Fitting a Minibinder to an AbiEi Family Antitoxin

A patch of hydrophobic side chains mixed with polar ones poses a double problem: a binder must cover the greasy surface closely without stranding polar groups away from water. The target here, a type IV toxin-antitoxin system AbiEi family antitoxin from Gammaproteobacteria, presented such a patch across its helices and loops. All structures and binding effects described here were inferred by computation, and none was observed experimentally.

Target sequence: MSRGLGAIHIWIEHYRTVLRPKLGGIRLVAPGDWREIPLTPNDYWGGEVAADELTRYLQPYELQLFTFEPLQKKLALLKAKPDPAGRLWLVPAFWGKGLDININAKALLAVAELLASSDSRNKEVAELINEQYLHLKILPETRV

Starting binder sequence: MSEEEKEEIIEIILEIAKKHGLDLKDAEKAAKIFIKMLEEEDGEIDVEKFFRELERMQKEGLIKSQPIQFALLFMFAILKLEKREREKQ

The 89-residue binder met the target mainly through its third and fourth helices. In each step a script edited the working design, the best found up to then, and the variant was compared with it.

Step 1 changed Phe51 to Tyr, giving what was likely a poorer binder than the working design. From the third helix, Phe51 had rested against the target's Trp11, His14 and Leu19. Tyrosine adds only a hydroxyl, yet the variant could not be placed reliably on the target. The polar tip may have been hard to accommodate in this particular setting.

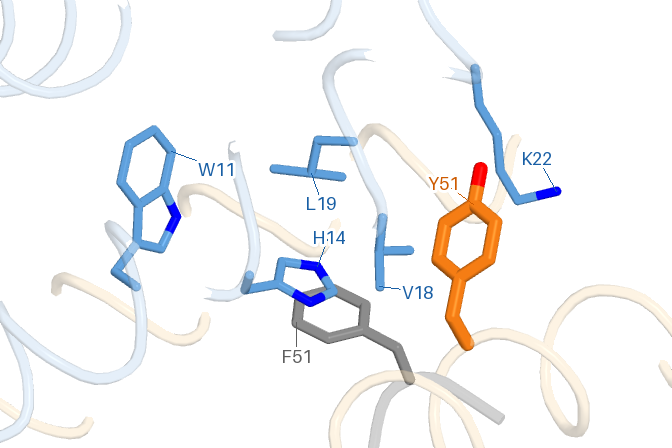
Phe51 to Tyr beside target Trp11, His14 and Leu19, with the old side chain gray, the new one orange and target residues blue. In every panel, a dashed line is a polar contact in that particular model; the text goes by what most predictions agree on, which may be fewer bonds.

In step 2, Val47 to Phe, predicted affinity decreased. Val47 sat near the beginning of the third helix, against the target's Trp11 and His14. No trustworthy arrangement emerged with phenylalanine, suggesting that its ring was too bulky for the place valine had filled.

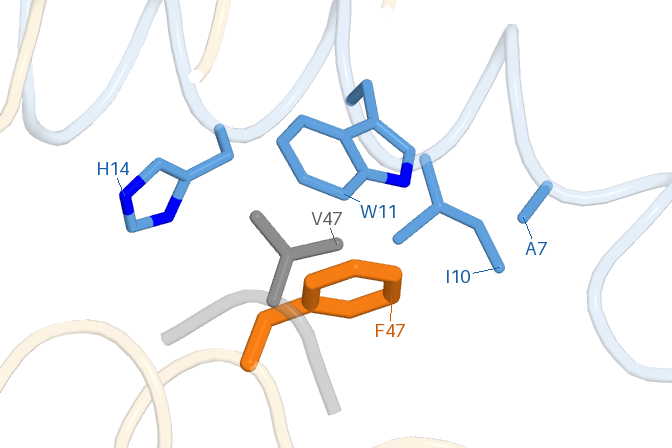
Val47 to Phe, laid onto the earlier design's pose, with target Ala7, Ile10, Trp11 and His14.

With Glu48 to Gly and Glu82 to Leu in place in step 3, the binder was predicted to underperform the working design. Glu48 had touched the target's His14, while Glu82, in the fourth helix, lay along its Leu5 and Ile8. The variant's placement was uncertain. Glycine removes a side chain and can loosen a helix, and leucine cannot hydrogen bond through its side chain, so either edit could have been responsible.

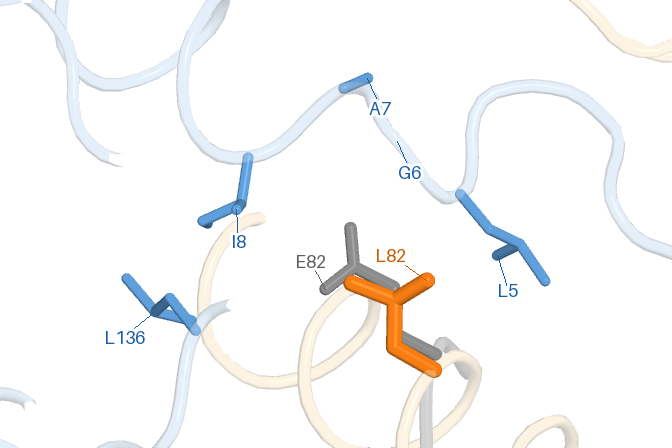
Glu82 to Leu, laid onto the earlier design's pose, with target Leu5, Ile8 and Leu136.

Step 4 combined Glu55 to Asp with Glu85 to Gln, and the computed effect was to reduce binding. Glu55, in the third helix, had formed a salt bridge with the target's Lys22, whereas Glu85, in the fourth, only grazed its Met1 and Ser2. No dependable complex resulted. Aspartate keeps the charge but shortens the reach, and glutamine drops the charge; their effects could not be separated.

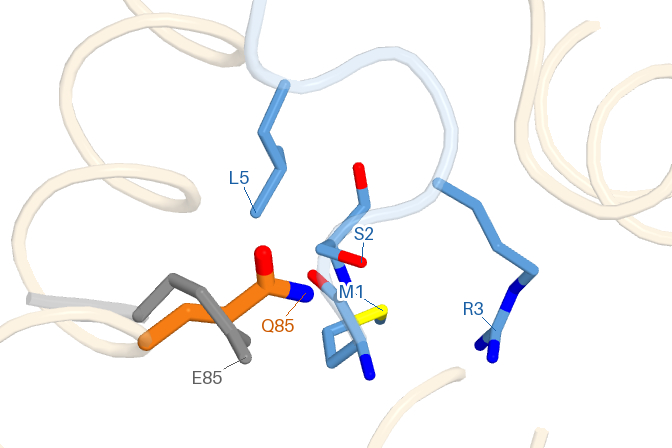
Glu85 to Gln, laid onto the earlier design's pose, with target Met1, Ser2, Arg3 and Leu5.

Computationally, the binder carrying Phe51 to Ile in step 5 bound less favorably than the working design. It found no well-defined position on the target. Isoleucine is hydrophobic, but short and branched, and it probably could not replace a flat ring spanning the target's Trp11, His14 and Leu19.

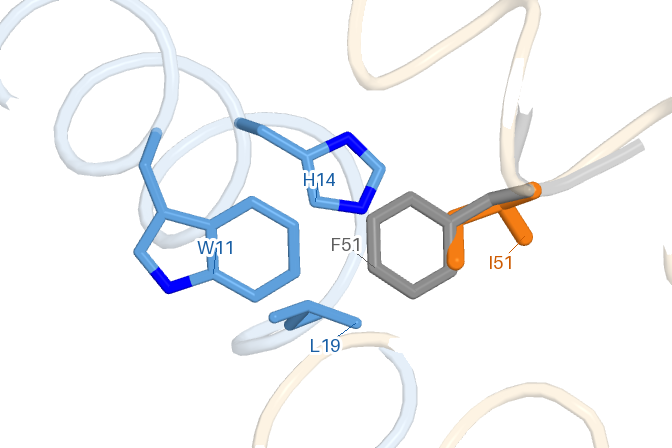
Phe51 to Ile with target Trp11, His14 and Leu19.

The Ile78 to Val variant of step 6 was predicted to bind about as well. This fourth-helix position kept its contacts with the target's Ile8 and Trp11 and added Ala7. Elsewhere, the binder's Ala71, Leu72 and Leu79 picked up target Leu19, Phe94 and Leu134, respectively. The extra carbon of isoleucine appeared dispensable, but the edit was not retained.

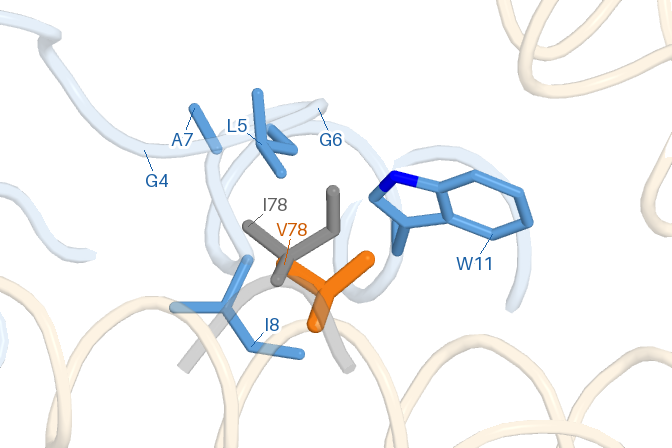
Ile78 to Val with target Ala7, Ile8 and Trp11.

Step 7 made Met1 to Asp and Leu22 to Tyr, giving a binder likely on par with the working design. Asp1 lost methionine's faint contact with the target's own Met1. In a binder loop, Leu22 had merely brushed target Gly96, while Tyr22 lay against Trp95 and Gly96 and hydrogen bonded to the Gly96 backbone. The binder's Phe51, however, lost target Leu19, perhaps offsetting that gain. Neither edit was kept.

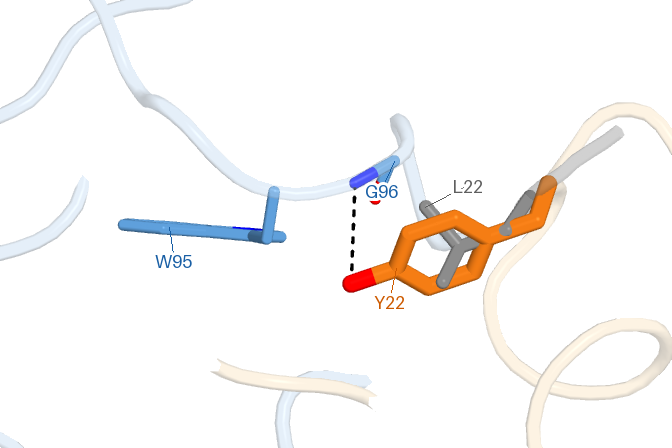
Leu22 to Tyr with target Trp95 and Gly96.

In step 8, Phe50 to Trp, modelled affinity fell. Phe50, in the third helix, was among the hydrophobic side chains enclosing the target's Trp11. The variant could not be docked with any certainty, plausibly because the larger double ring crowded that enclosure.

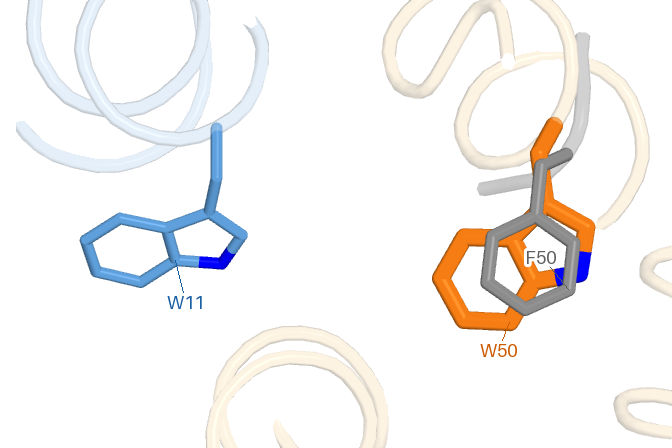
Phe50 to Trp with target Trp11.

With Ile68 to Phe and Leu72 to Phe in step 9, the binder was expected to fall short of the working design. Both positions lay in the fourth helix, Ile68 meeting the target's Leu19, Leu23 and Phe94, and Leu72 its Leu109. The binding arrangement became unclear. These partners are all hydrophobic, so size or shape seemed the likelier difficulty, although neither ring was tested alone.

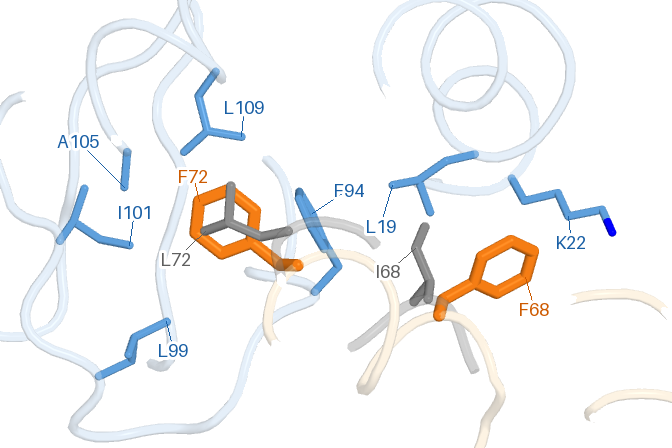
Ile68 to Phe and Leu72 to Phe with target Leu19, Phe94 and Leu109.

Step 10 changed Glu82 to Tyr, which was predicted to weaken binding. Glutamate can lay its carbon chain along the target's Leu5 and Ile8 while keeping its charge in water. Tyrosine, like the earlier variant containing leucine here, gave no reliable complex. A flexible, charged side chain may have suited this edge better.

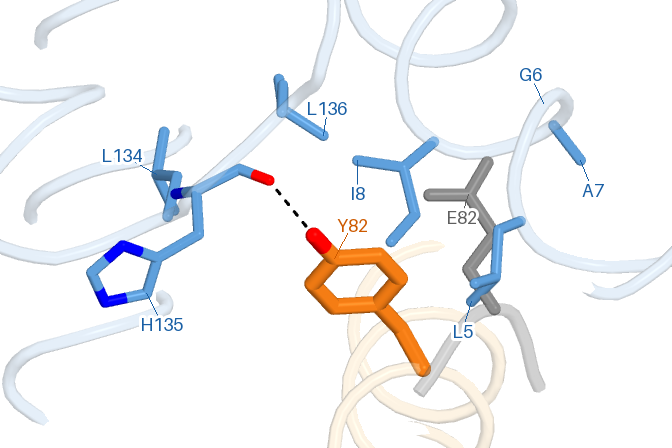
Glu82 to Tyr with target Leu5, Ile8 and Leu136.

Computationally, the binder carrying Val47 to Pro and Glu48 to Asp in step 11 bound far more favorably, and it became the working design. Pro47 kept valine's contacts with the target's Trp11 and His14 and added Ile10. Asp48 still touched His14 and now hydrogen bonded to it. The binder's Met75 also gained target Tyr15, while its Gly43 lost a backbone hydrogen bond to target Gly4. Proline is well tolerated in the first turn of a helix and may have stiffened it, with the shorter acid suitably placed for histidine. The gain belonged to the pair.

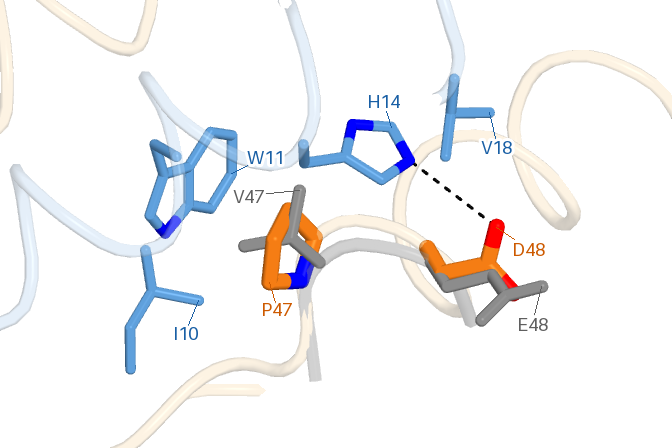
Val47 to Pro and Glu48 to Asp with target Ile10, Trp11 and His14.

The Pro47 to Leu variant of step 12 was predicted to bind far worse. Proline's fit against the target's Ile10, Trp11 and His14 gave way to an uncertain placement, even with Asp48 still present. As with phenylalanine earlier, a longer hydrophobic side chain seemed ill suited to this position.

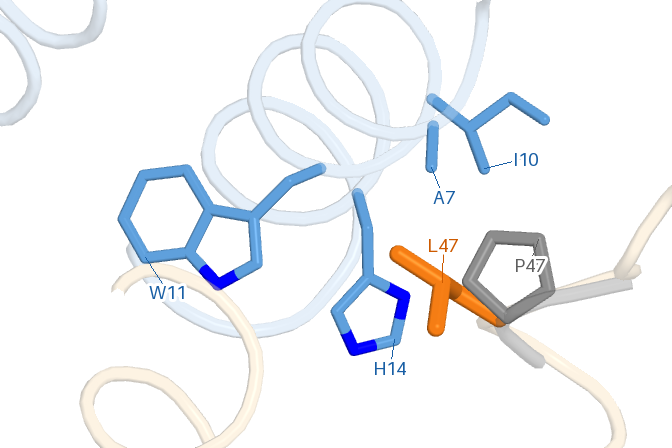
Pro47 to Leu with target Ala7, Ile10, Trp11 and His14.

Step 13 paired Glu44 to Ile with Phe50 to Ile, giving what was likely a far poorer binder. Loop position 44 traded a glancing contact with the target's Ile10 for one with Gly4, and Ile50 still reached Trp11. Elsewhere, the binder's Leu22, Asp48 and Phe51 lost their packing against target Gly96, His14 and Leu19, respectively. Removing the ring at 50 may have disturbed its neighbors, but the edit at 44 could also have contributed.

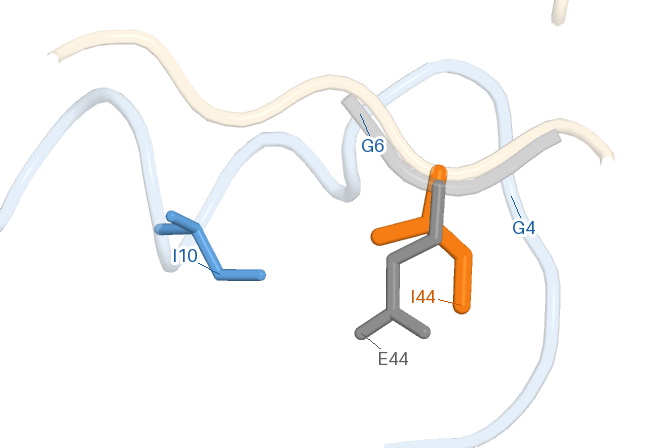
Glu44 to Ile with target Gly4, Gly6 and Ile10.

In step 14, Gly21 to Leu, predicted affinity was maintained. This loop glycine had only skimmed the target's Gly96 and Lys97, whereas leucine settled against Lys97 and Gly98. The binder's Leu79 gained target Leu108, but His20 lost target Leu99 and Phe76 lost target Ala105. The changes apparently balanced, and Gly21 stayed.

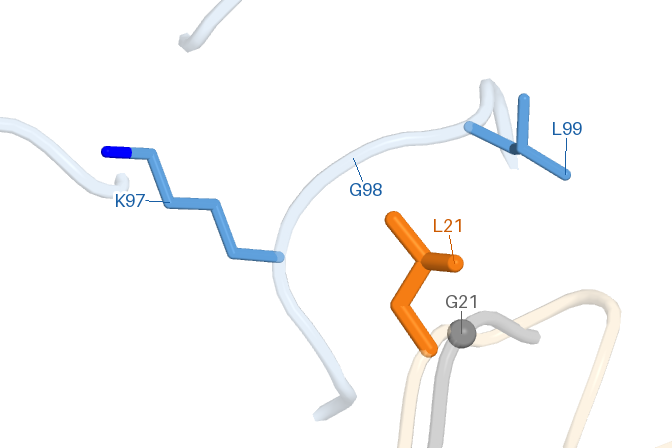
Gly21 to Leu with target Lys97, Gly98 and Leu99.

With Pro47 to Asn in step 15, the binder was predicted to underperform the working design by a wide margin. No credible complex was obtained. Asparagine is fairly small, but it offers a polar amide to the target's Ile10 and Trp11 and lacks proline's rigidity. The position seemed to need both compactness and nonpolar character.

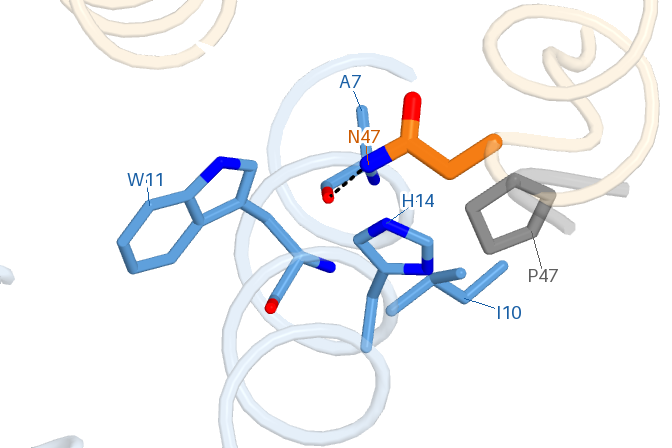
Pro47 to Asn with target Ala7, Ile10, Trp11 and His14.

Step 16 returned to Phe51 to Tyr, whose computed effect was to boost binding, and the edit was carried forward. Phenylalanine had touched the target's Trp11, His14 and Leu19; tyrosine instead met Val18, Leu19 and Lys22. The binder's Gln69 gained packing and a backbone hydrogen bond at target Phe94, and Glu5 reached target Met1, while His20, Leu22 and Ile68 lost target Leu99, Gly96 and Phe94, respectively. This same edit had lowered predicted binding in step 1. Pro47 and Asp48, added since, may have seated the helix so that the hydroxyl could be accommodated.

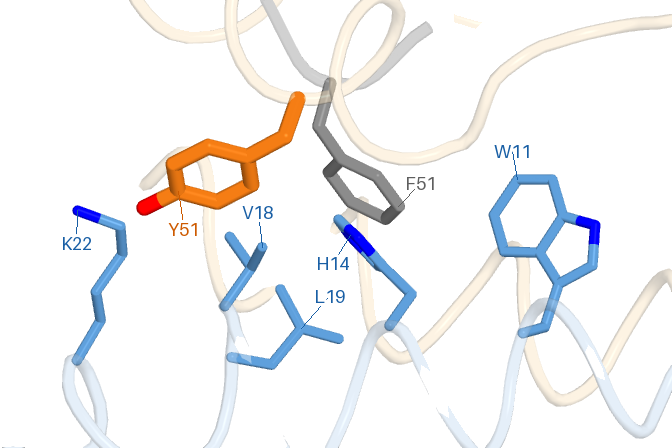
Phe51 to Tyr with target Trp11, His14, Val18, Leu19 and Lys22.

Computationally, the binder carrying His20 to Tyr and Glu55 to Asp in step 17 bound comparably to the working design, which stayed unchanged. In the first helix, Tyr20 preserved histidine's contact with the target's Ile101 and its hydrogen bonds to the Gly96 and Asn102 backbones, and added Trp95. Asp55 lost touch with target Lys22, though the binder's Ile68 reached it and Met75 gained target Ile12. Glu55 had only grazed Lys22 by this stage, so shortening it may have cost little.

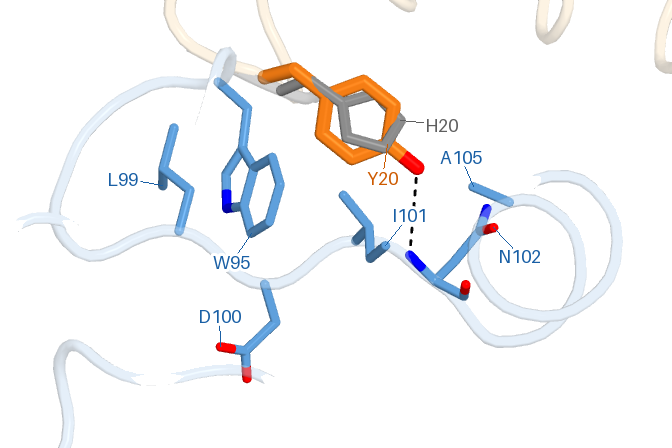
His20 to Tyr with target Trp95, Ile101 and Asn102.

The Phe76 to Leu variant of step 18 was predicted to bind better and became the working design. In the fourth helix, Phe76 had met the target's Phe94, Ala105, Leu108 and Leu109; Leu76 kept Ala105 and Leu108 and exchanged the others for Asn104. The binder's Tyr51 moved from target Lys22 back to Trp11, Glu55 recovered its salt bridge with Lys22, and Ile68 replaced Gln69 against target Phe94. The smaller side chain may have let both helices settle more comfortably.

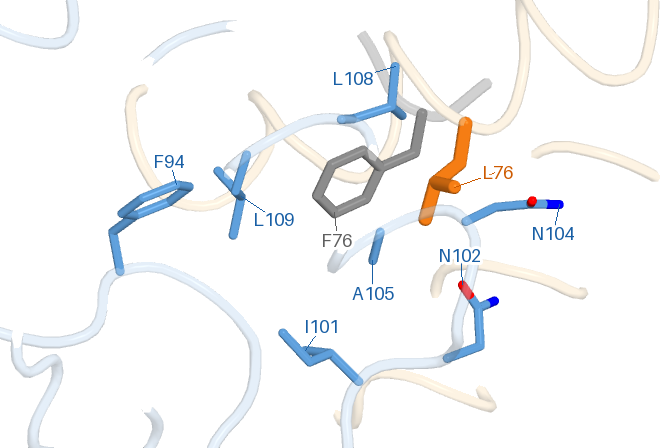
Phe76 to Leu with target Phe94, Asn104, Ala105, Leu108 and Leu109.

Step 19 made Gly43 to Asn and Glu44 to Tyr, giving a binder likely on par with the working design. The backbone hydrogen bond from loop position 43 shifted from the target's Gly6 to Gly4. Tyr44 lay against Gly4, where glutamate had made no lasting contact, and the binder's Leu22 gained target Trp95. These peripheral contacts apparently added little, and the edits were set aside.

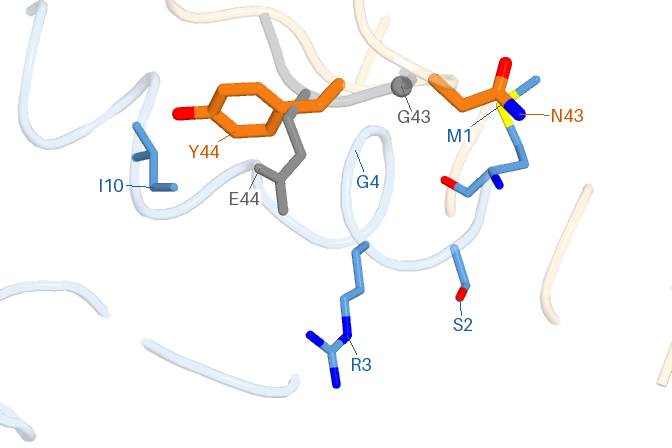
Gly43 to Asn and Glu44 to Tyr with target Arg3, Gly4 and Ile10.

The best design overall was that of step 18, carrying Val47 to Pro, Glu48 to Asp, Phe51 to Tyr and Phe76 to Leu. It was predicted to bind far better than the starting design, with a confidently modelled interface.

Final binder sequence: MSEEEKEEIIEIILEIAKKHGLDLKDAEKAAKIFIKMLEEEDGEIDPDKFYRELERMQKEGLIKSQPIQFALLFMLAILKLEKREREKQ

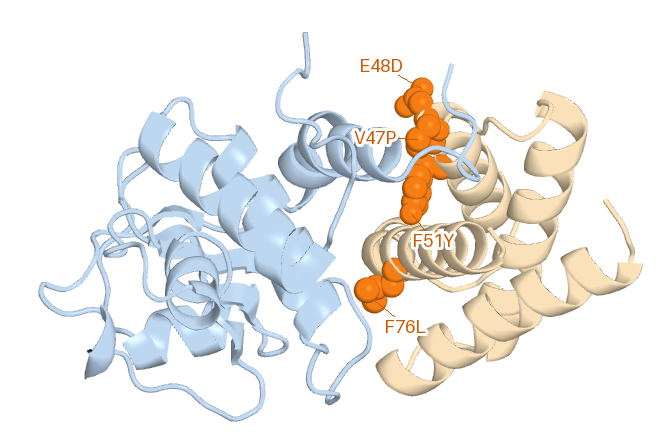
The final complex, with the target pale blue, the binder pale orange and side chains that differ from the start as orange spheres.

The predictions favored a hydrophobic enclosure for the target's Trp11, built from the binder's Phe34, Ile45, Pro47, Phe50, Tyr51, Phe74, Met75 and Ile78, with valine tolerated at 78. They preferred compact, rigid proline at 47, paired with Asp48 to hydrogen bond to target His14. Position 51 favored an aromatic ring, with tyrosine preferred only once that pair was present. Aliphatic Ile68, Leu72 and Leu76 suited the surface running from target Leu19 and Phe94 to Leu108 and Leu109. At the margins, Glu55 paired with target Lys22, though its importance was uncertain, and Glu82 lay along target Ile8 and hydrogen bonded to its backbone.

The predictions disfavored longer or polar side chains at binder position 47, tryptophan at 50, isoleucine at 51, tyrosine at 82, phenylalanines at 68 and 72 together, and isoleucines at 44 and 50 together. Variants that added contacts from the binder's outlying loops brought no computed gain, so close fit along the third and fourth helices appeared to matter most.